Side-chain choices for a nanobody against a Bacilli transposase

The target was a transposase from Bacilli, possibly a single domain of it: MLNRNFEAKKPNQKWFTDISYLNYGKGQKAYISAIIDRYDLSIVAYKVSKRNDLKLVMDTLRLALQNNDVSNTVIHSDRGFQYTSKHYKKYLDTNNVKISMS

The starting binder was this nanobody, numbered sequentially along its chain: EVQLVESGGGLVQPGGSLRLSCAASGVIFGLYEVGWFRQAPGKGREFVATHTSRGGLERTNYADSVKGRFTISRDNAGNSVYLQMNSLRAEDTAVYYCLFRSRVRGVPPSEYQYWGQGTQVTVSS

Predicted complex (target, then binder):
């Protein structure tokens, strides 16, 4: 019996997104926005930026949606300011992607 | 440039313990699942353990032959992966390889899968 680490039944049903960071040289940091599919834990898209802003999140979303069928997708995030923005909500609503937050 | 360096192998008696380390450089550590594989002489490379911490999930998996004896762990601050091996047996003798693997859509596995050079573990009286 295979040991399943993932609970989604199909690709692109449940996506998880957040921002992490890394420190590099002389106290500088970079931010990584990633979208991960819970079906197989693949990275659907990611972007790196020096700025932790809405553009980072929106660029990651655009990359993810341009390359995937999202007709049955729920995307989950925390309640960070990027994810509660009107632009984020409008973009996902326009593409019929459901939003979940915790 | 990505580099994975295993250490901690050696000669140990049956029932003994070893702790393997794998230090990574040149990677964004958080993008990778990590694991350990081993290869005995004349055999194929076999799965030992994995640690996954992505997508809001955290899981470890072990081969049946090592469950209860081996523990995988990871230190994100130190970019390192460990394998604590207890109650070692002769059949655990092998070269142990660490693996860093990711699945990035649209990207060939060769750009997001890396193996270490291996560290020898020999269990013999």
């Amino acid at each position: 019996m295979l040991n399943r680490n993932f609970e989604a039944k199909k690709p692109n049903q449940k996506w998880f997104t957040d921002i992490s960071y890394l420190n590099y040289g002389k106290g500088q940091k970079a931010y990584i926005s990633a979208i991960i599919d819970r079906y197989d834990l693949s990275i659907v898209a990611y972007k790196v930026s020096k700025r932790n802003d809405l553009k980072l999140v929106m660029d990651t979303l655009r990359l993810a949606l341009q390359n995937n069928d999202v007709s049955n997708t729920v995307i989950h995030s925390d309640r960070g300011f990027q994810y509660t923005s009107k632009h984020y909500k409008k973009y996902l609503d326009t593409n019929n992607v459901k939003i979940s937050m915790s | 440039e990505v580099q994975l360096v295993e250490s901690g192998g050696g000669l140990v008696q049956p029932g003994g313990s070893l702790r393997l380390s794998c230090a990574a450089s040149g990677v964004i550590f958080g993008l990778y699942e990590v694991g350990w594989f081993r290869q005995a002489p004349g055999k194929g490379r076999e799965f030992v353990a994995t640690h996954t911490s992505r997508g809001g999930l955290e899981r470890t998996n072990y081969a049946d032959s090592v469950k209860g004896r081996f523990t995988i762990s990871r230190d994100n601050a130190g970019n390192s992966v460990y394998l604590q091996m207890n109650s070692l047996r002769a059949e655990d003798t092998a070269v142990y390889y660490c693996l860093f693997r990711s699945r990035v859509r649209g990207v060939p596995p060769s750009e997001y899968q890396y193996w270490g050079q291996g560290t020898q573990v020999t269990v013999s009286s």

All structures, and the effect of every sequence change, were computed predictions rather than measurements.

The binding prediction for the first candidate, R54Y, was a gain. In the binder's CDR2, Arg54 had hydrogen-bonded to the backbone of target Leu41 and rested against Ile43. Tyr54 instead lay against target Phe16, Ala34 and Ile36, a nonpolar strand surface that plausibly suited an aromatic ring. The whole binder also shifted, bringing its Arg59 and Arg103 into new contacts, so the gain may not have been purely local. This candidate became the baseline.

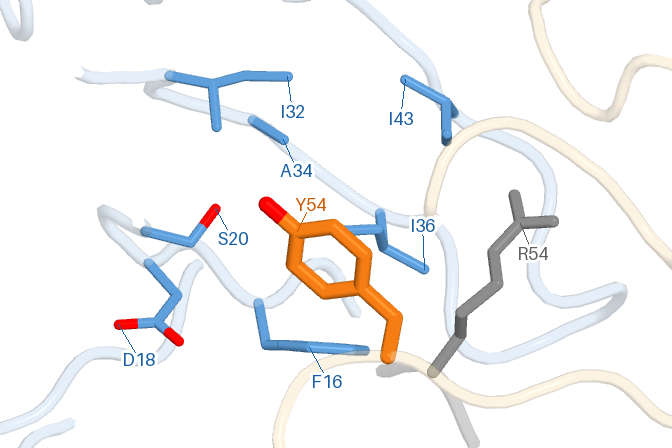
R54Y near target Phe16, Ala34 and Ile36, with the old side chain gray, the new one orange and target residues blue. Only one of the repeated predictions is pictured each time, with dashes for its possible hydrogen bonds; the text counts only contacts that most of the models share.

The model estimated that I28V diminished binding. In CDR1, isoleucine and valine both touched target Leu22. The shorter valine may have covered it less fully, but the contacts alone did not explain the loss. The baseline kept Ile28.

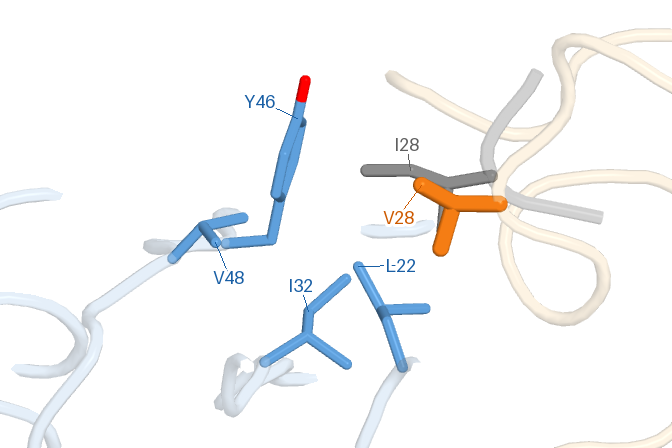
I28V beside target Leu22, Ile32, Tyr46 and Val48.

With G55L, binding was expected to decrease. Gly55 in CDR2 had only grazed target Asp18, whereas leucine reached Thr17, Asp18, Ala34 and Ile36. Elsewhere, however, binder Leu31 left target Tyr46, and binder Arg103 lost contacts with target Leu41 and Ile43. Accommodating leucine may have cost more than it returned, and it was dropped.

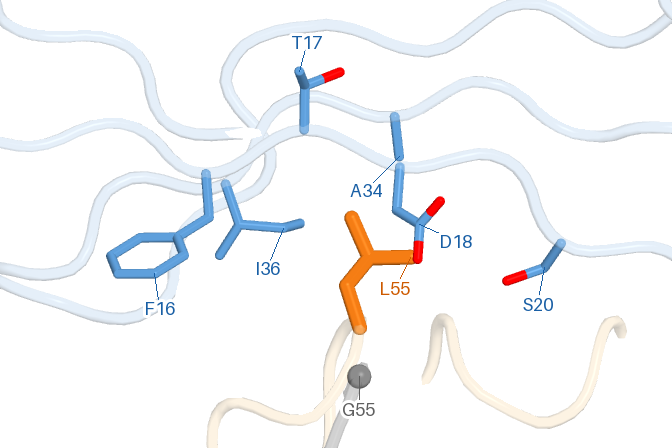
G55L among target Thr17, Asp18, Ala34 and Ile36.

With T52I installed, the nanobody was predicted to be a superior binder. This CDR2 position leaned on target Leu41 both before and after. Exchanging threonine's hydroxyl for more hydrocarbon probably gave that leucine a better-matched neighbor. The substitution was carried forward.

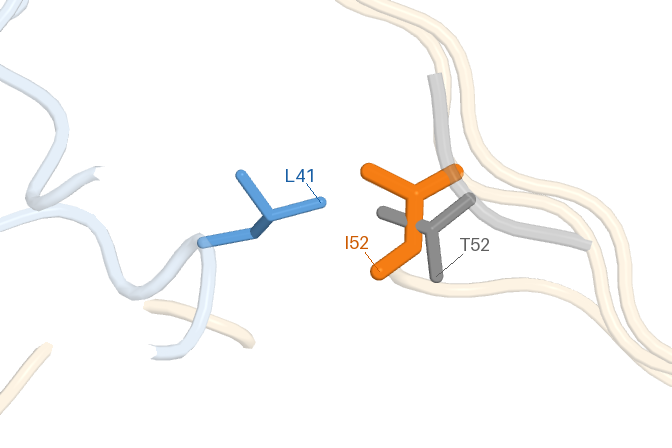
T52I next to target Leu41.

The G30F/G55F candidate was expected to bind more tightly than the baseline. Both glycines had scarcely reached the target. Phe30 in CDR1 now covered target Ile32, Ala34 and Ile43, while Phe55 spread across Phe16, Asp18, Ile19, Ser20, Ala34 and Ile36. A flat ring may have fitted these strands better than leucine had at position 55, though this pairing could not assign credit to either substitution. Both entered the baseline.

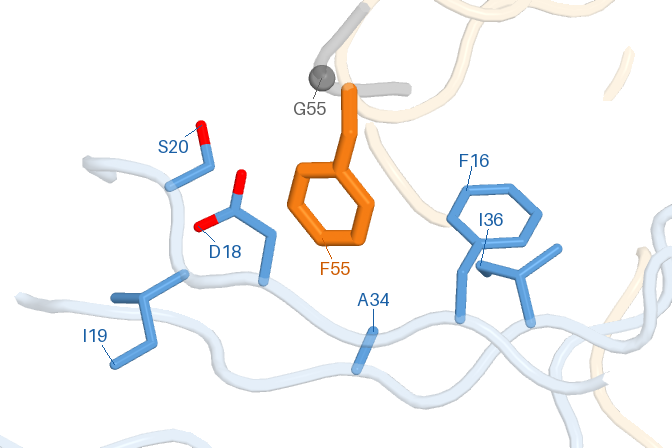
G55F with target Phe16, Asp18, Ile19, Ser20, Ala34 and Ile36.

With R59H/V104I in place, the modelled binder underperformed the baseline. His59 in CDR2 kept arginine's contact with target Leu41 and added Asn3 and Phe6. Ile104 in CDR3 met target Ile43 and Tyr46, as valine had. Meanwhile, binder Phe30 lost its packing against target Ala34, as did binder Arg103 against target Ile43. Either substitution could have disturbed the fit, and neither was kept.

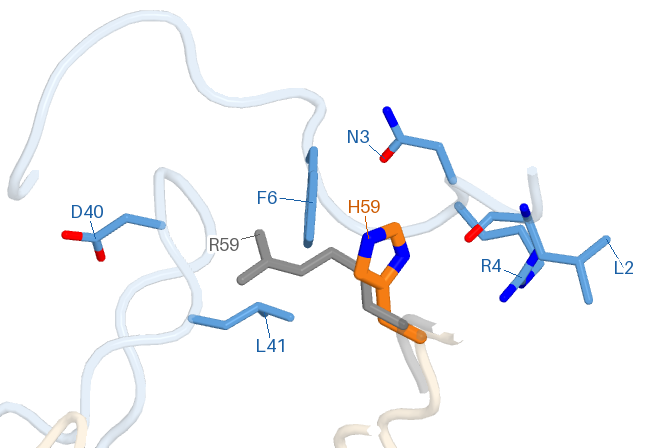
R59H near target Asn3, Phe6 and Leu41.

The prediction for R103H/V104F was a large loss of binding. In CDR3, His103 retained the backbone-to-backbone hydrogen bond with target Ile43 and touched Ser42, but gave up arginine's bond to the Asp40 backbone and its packing on Ile43. Phe104 found only valine's partners, target Ile43 and Tyr46. Two rings may have crowded this closely paired stretch, although their effects were not separated. The baseline stood.

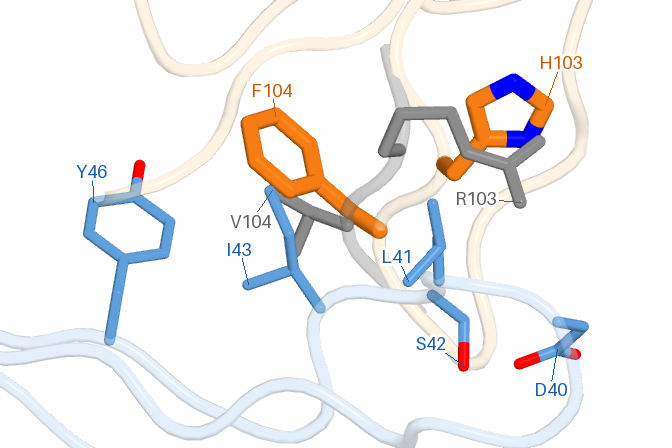
R103H/V104F along target Asp40, Ser42, Ile43 and Tyr46.

The model estimated that I28F/R59G weakened binding. Phe28 touched target Leu22 as isoleucine had, gaining no partner for its extra bulk. Gly59 lost arginine's contact with target Leu41, and binder Leu57 came away from that residue too. Uncovering Leu41 was a plausible cause, but Phe28 could also have contributed. The pair was discarded.

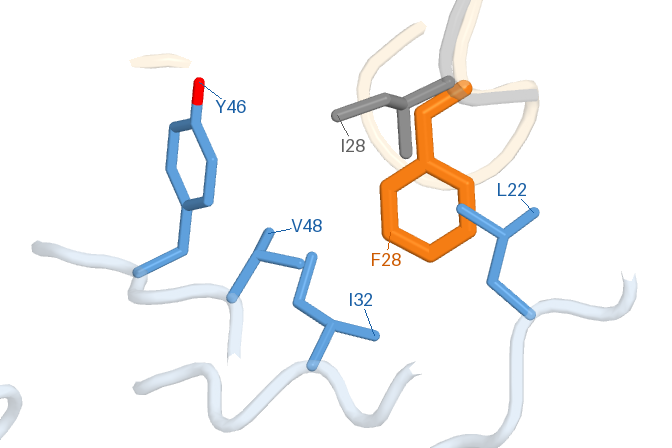
I28F beside target Leu22, Ile32, Tyr46 and Val48.

Once F30S was introduced, binding was expected to fall below the baseline. Serine only brushed the target where the ring had covered Ile32, Ala34 and Ile43. It apparently offered nothing in exchange for that packing, and new contacts from the binder's CDR2 did not make up the difference. Phe30 stayed.

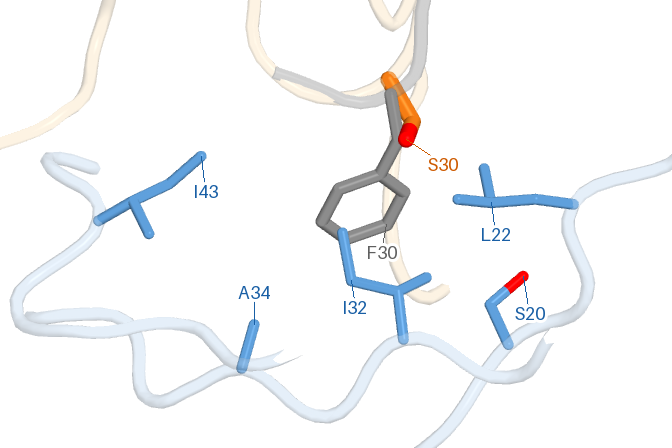
F30S near target Leu22, Ile32, Ala34 and Ile43.

Carrying L31W, the nanobody was predicted to be an inferior binder. Tryptophan in CDR1 kept leucine's contacts with target Ile43 and Tyr46 and added Ile32. However, binder Phe30, Phe55 and Arg103 each lost some packing, suggesting that the large indole displaced other parts of the interface. Leu31 was retained.

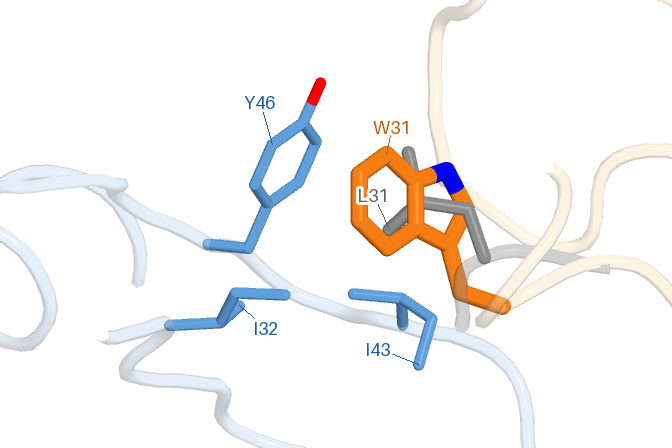
L31W against target Ile32, Ile43 and Tyr46.

The R103Q candidate was expected to bind about as well as the baseline. Glutamine lost the hydrogen bond to the target's Asp40 backbone but preserved both the backbone pairing and the packing with Ile43. A positive charge therefore seemed dispensable here. With no gain, Arg103 remained.

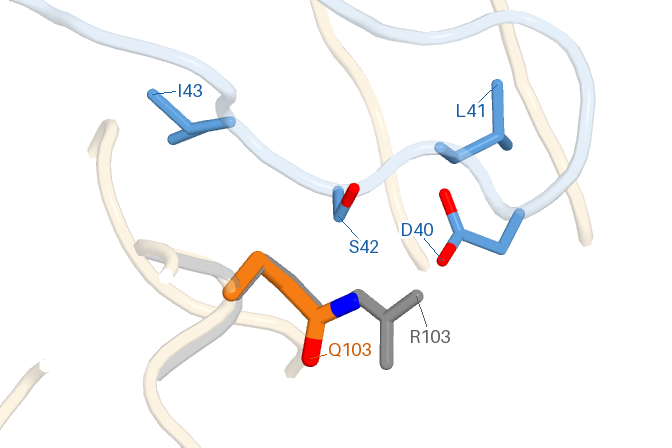
R103Q beside target Asp40, Leu41, Ser42 and Ile43.

With Y54F/R105G in place, predicted binding fell far short of the baseline. Phe54 kept tyrosine's contacts, by then target Ile36, Leu41 and Ile43. Arg105 in CDR3 had formed a salt bridge with target Asp37, hydrogen-bonded to Asn12, Ser42 and Asn68, lain against Val44 and paired its backbone with Ile43. Glycine held none of these. That lost network was the likelier cause, though the substitutions were not tested apart. Neither was kept.

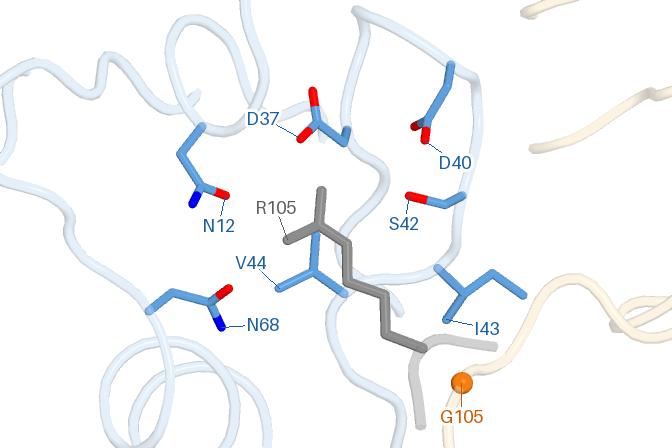
R105G among target Asn12, Asp37, Ser42, Ile43, Val44 and Asn68.

The binding prediction for F30N was essentially no change. Asparagine gave up the ring's nonpolar contacts but, unlike serine, hydrogen-bonded to target Ser20, while binder Leu31 and Phe55 took over target Ile32. These replacements may have offset the lost packing. The baseline kept Phe30.

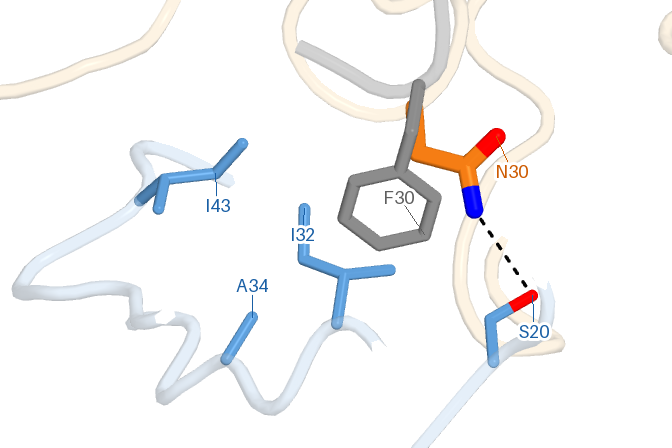
F30N near target Ser20, Ile32, Ala34 and Ile43.

The model estimated that R103M left binding about the same. Methionine lost the bond to target Asp40 but lay along Leu41, Ser42 and Ile43, with the backbone pairing intact. As with glutamine, a flexible, unbranched side chain seemed sufficient. The baseline was unchanged.

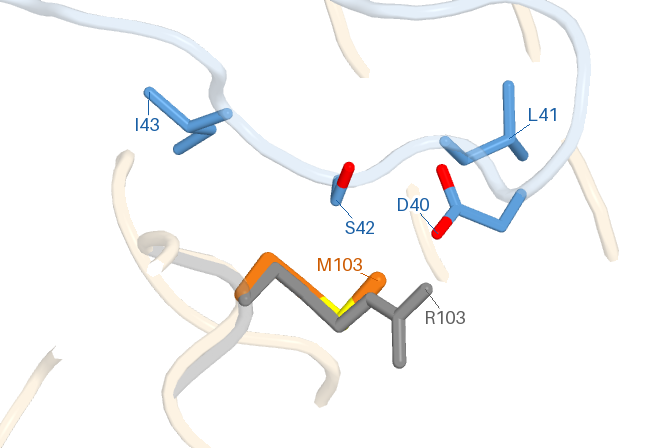
R103M beside target Asp40, Leu41, Ser42 and Ile43.

With I28S/L31F, binding was expected to stay roughly level. Ser28 lost isoleucine's contact with target Leu22, while Phe31 kept target Ile43 and Tyr46 and extended to Ile32 and Ala34. A loss at one CDR1 position may have balanced a gain at the other, but neither was isolated. The pair was not adopted.

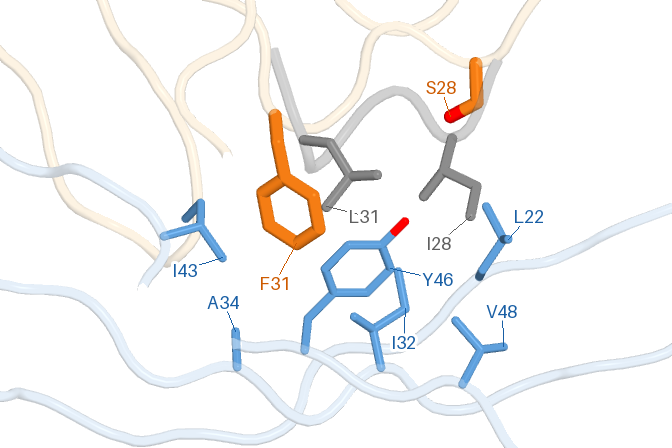
I28S/L31F with target Leu22, Ile32, Ala34, Ile43 and Tyr46.

With L31I installed, the nanobody was predicted to be a roughly equivalent binder. Isoleucine met target Ile43 and Tyr46 just as leucine had, and binder Ile28 also reached Tyr46. The site apparently tolerated either branching pattern at this size. Leu31 stayed.

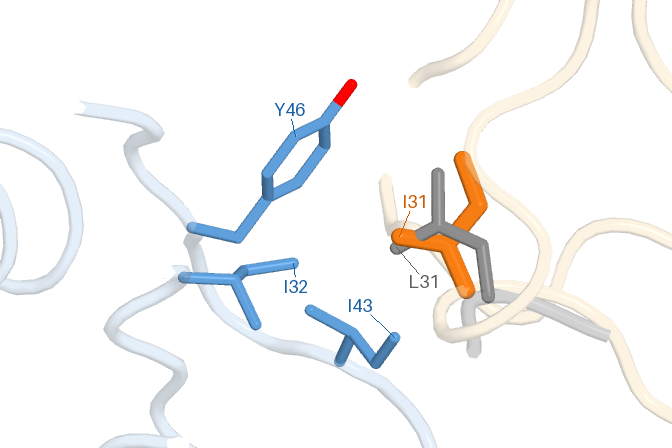
L31I against target Ile32, Ile43 and Tyr46.

The best design overall carried G30F/T52I/R54Y/G55F, had a confidently modelled interface and was predicted to bind far better than the start: EVQLVESGGGLVQPGGSLRLSCAASGVIFFLYEVGWFRQAPGKGREFVATHISYFGLERTNYADSVKGRFTISRDNAGNSVYLQMNSLRAEDTAVYYCLFRSRVRGVPPSEYQYWGQGTQVTVSS

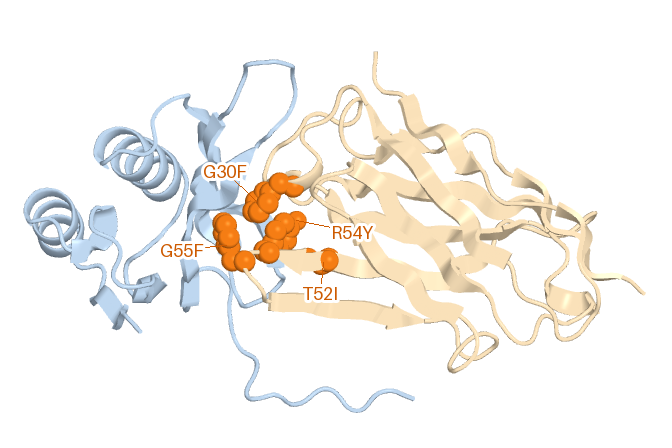
The final complex, with the target pale blue, the binder pale orange and the side chains that differ from the start as orange spheres.

Overall, the predictions favored a binder that covered the target's nonpolar strands while holding a polar anchor beside them. In CDR2, this meant isoleucine at 52 against target Leu41, and aromatic rings at 54 and 55 around target Ile36. In CDR1, it meant isoleucine at 28 against target Leu22, leucine or isoleucine at 31 against target Ile43 and Tyr46, and a residue at 30 that either packed, like phenylalanine, or hydrogen-bonded, like asparagine. In CDR3, the predictions favored backbone pairing with target Ile43, valine at 104, and Arg105 reaching target Asp37 and its polar neighbors. Position 103 accepted arginine, glutamine or methionine.

The predictions argued against valine at 28, serine at 30, tryptophan at 31 and leucine at 55. Replacing binder Arg59 or Arg105, or enlarging Val104, also looked unfavorable, although that evidence came only from paired substitutions. Extra bulk was a poor bargain when it loosened contacts elsewhere without enough in return.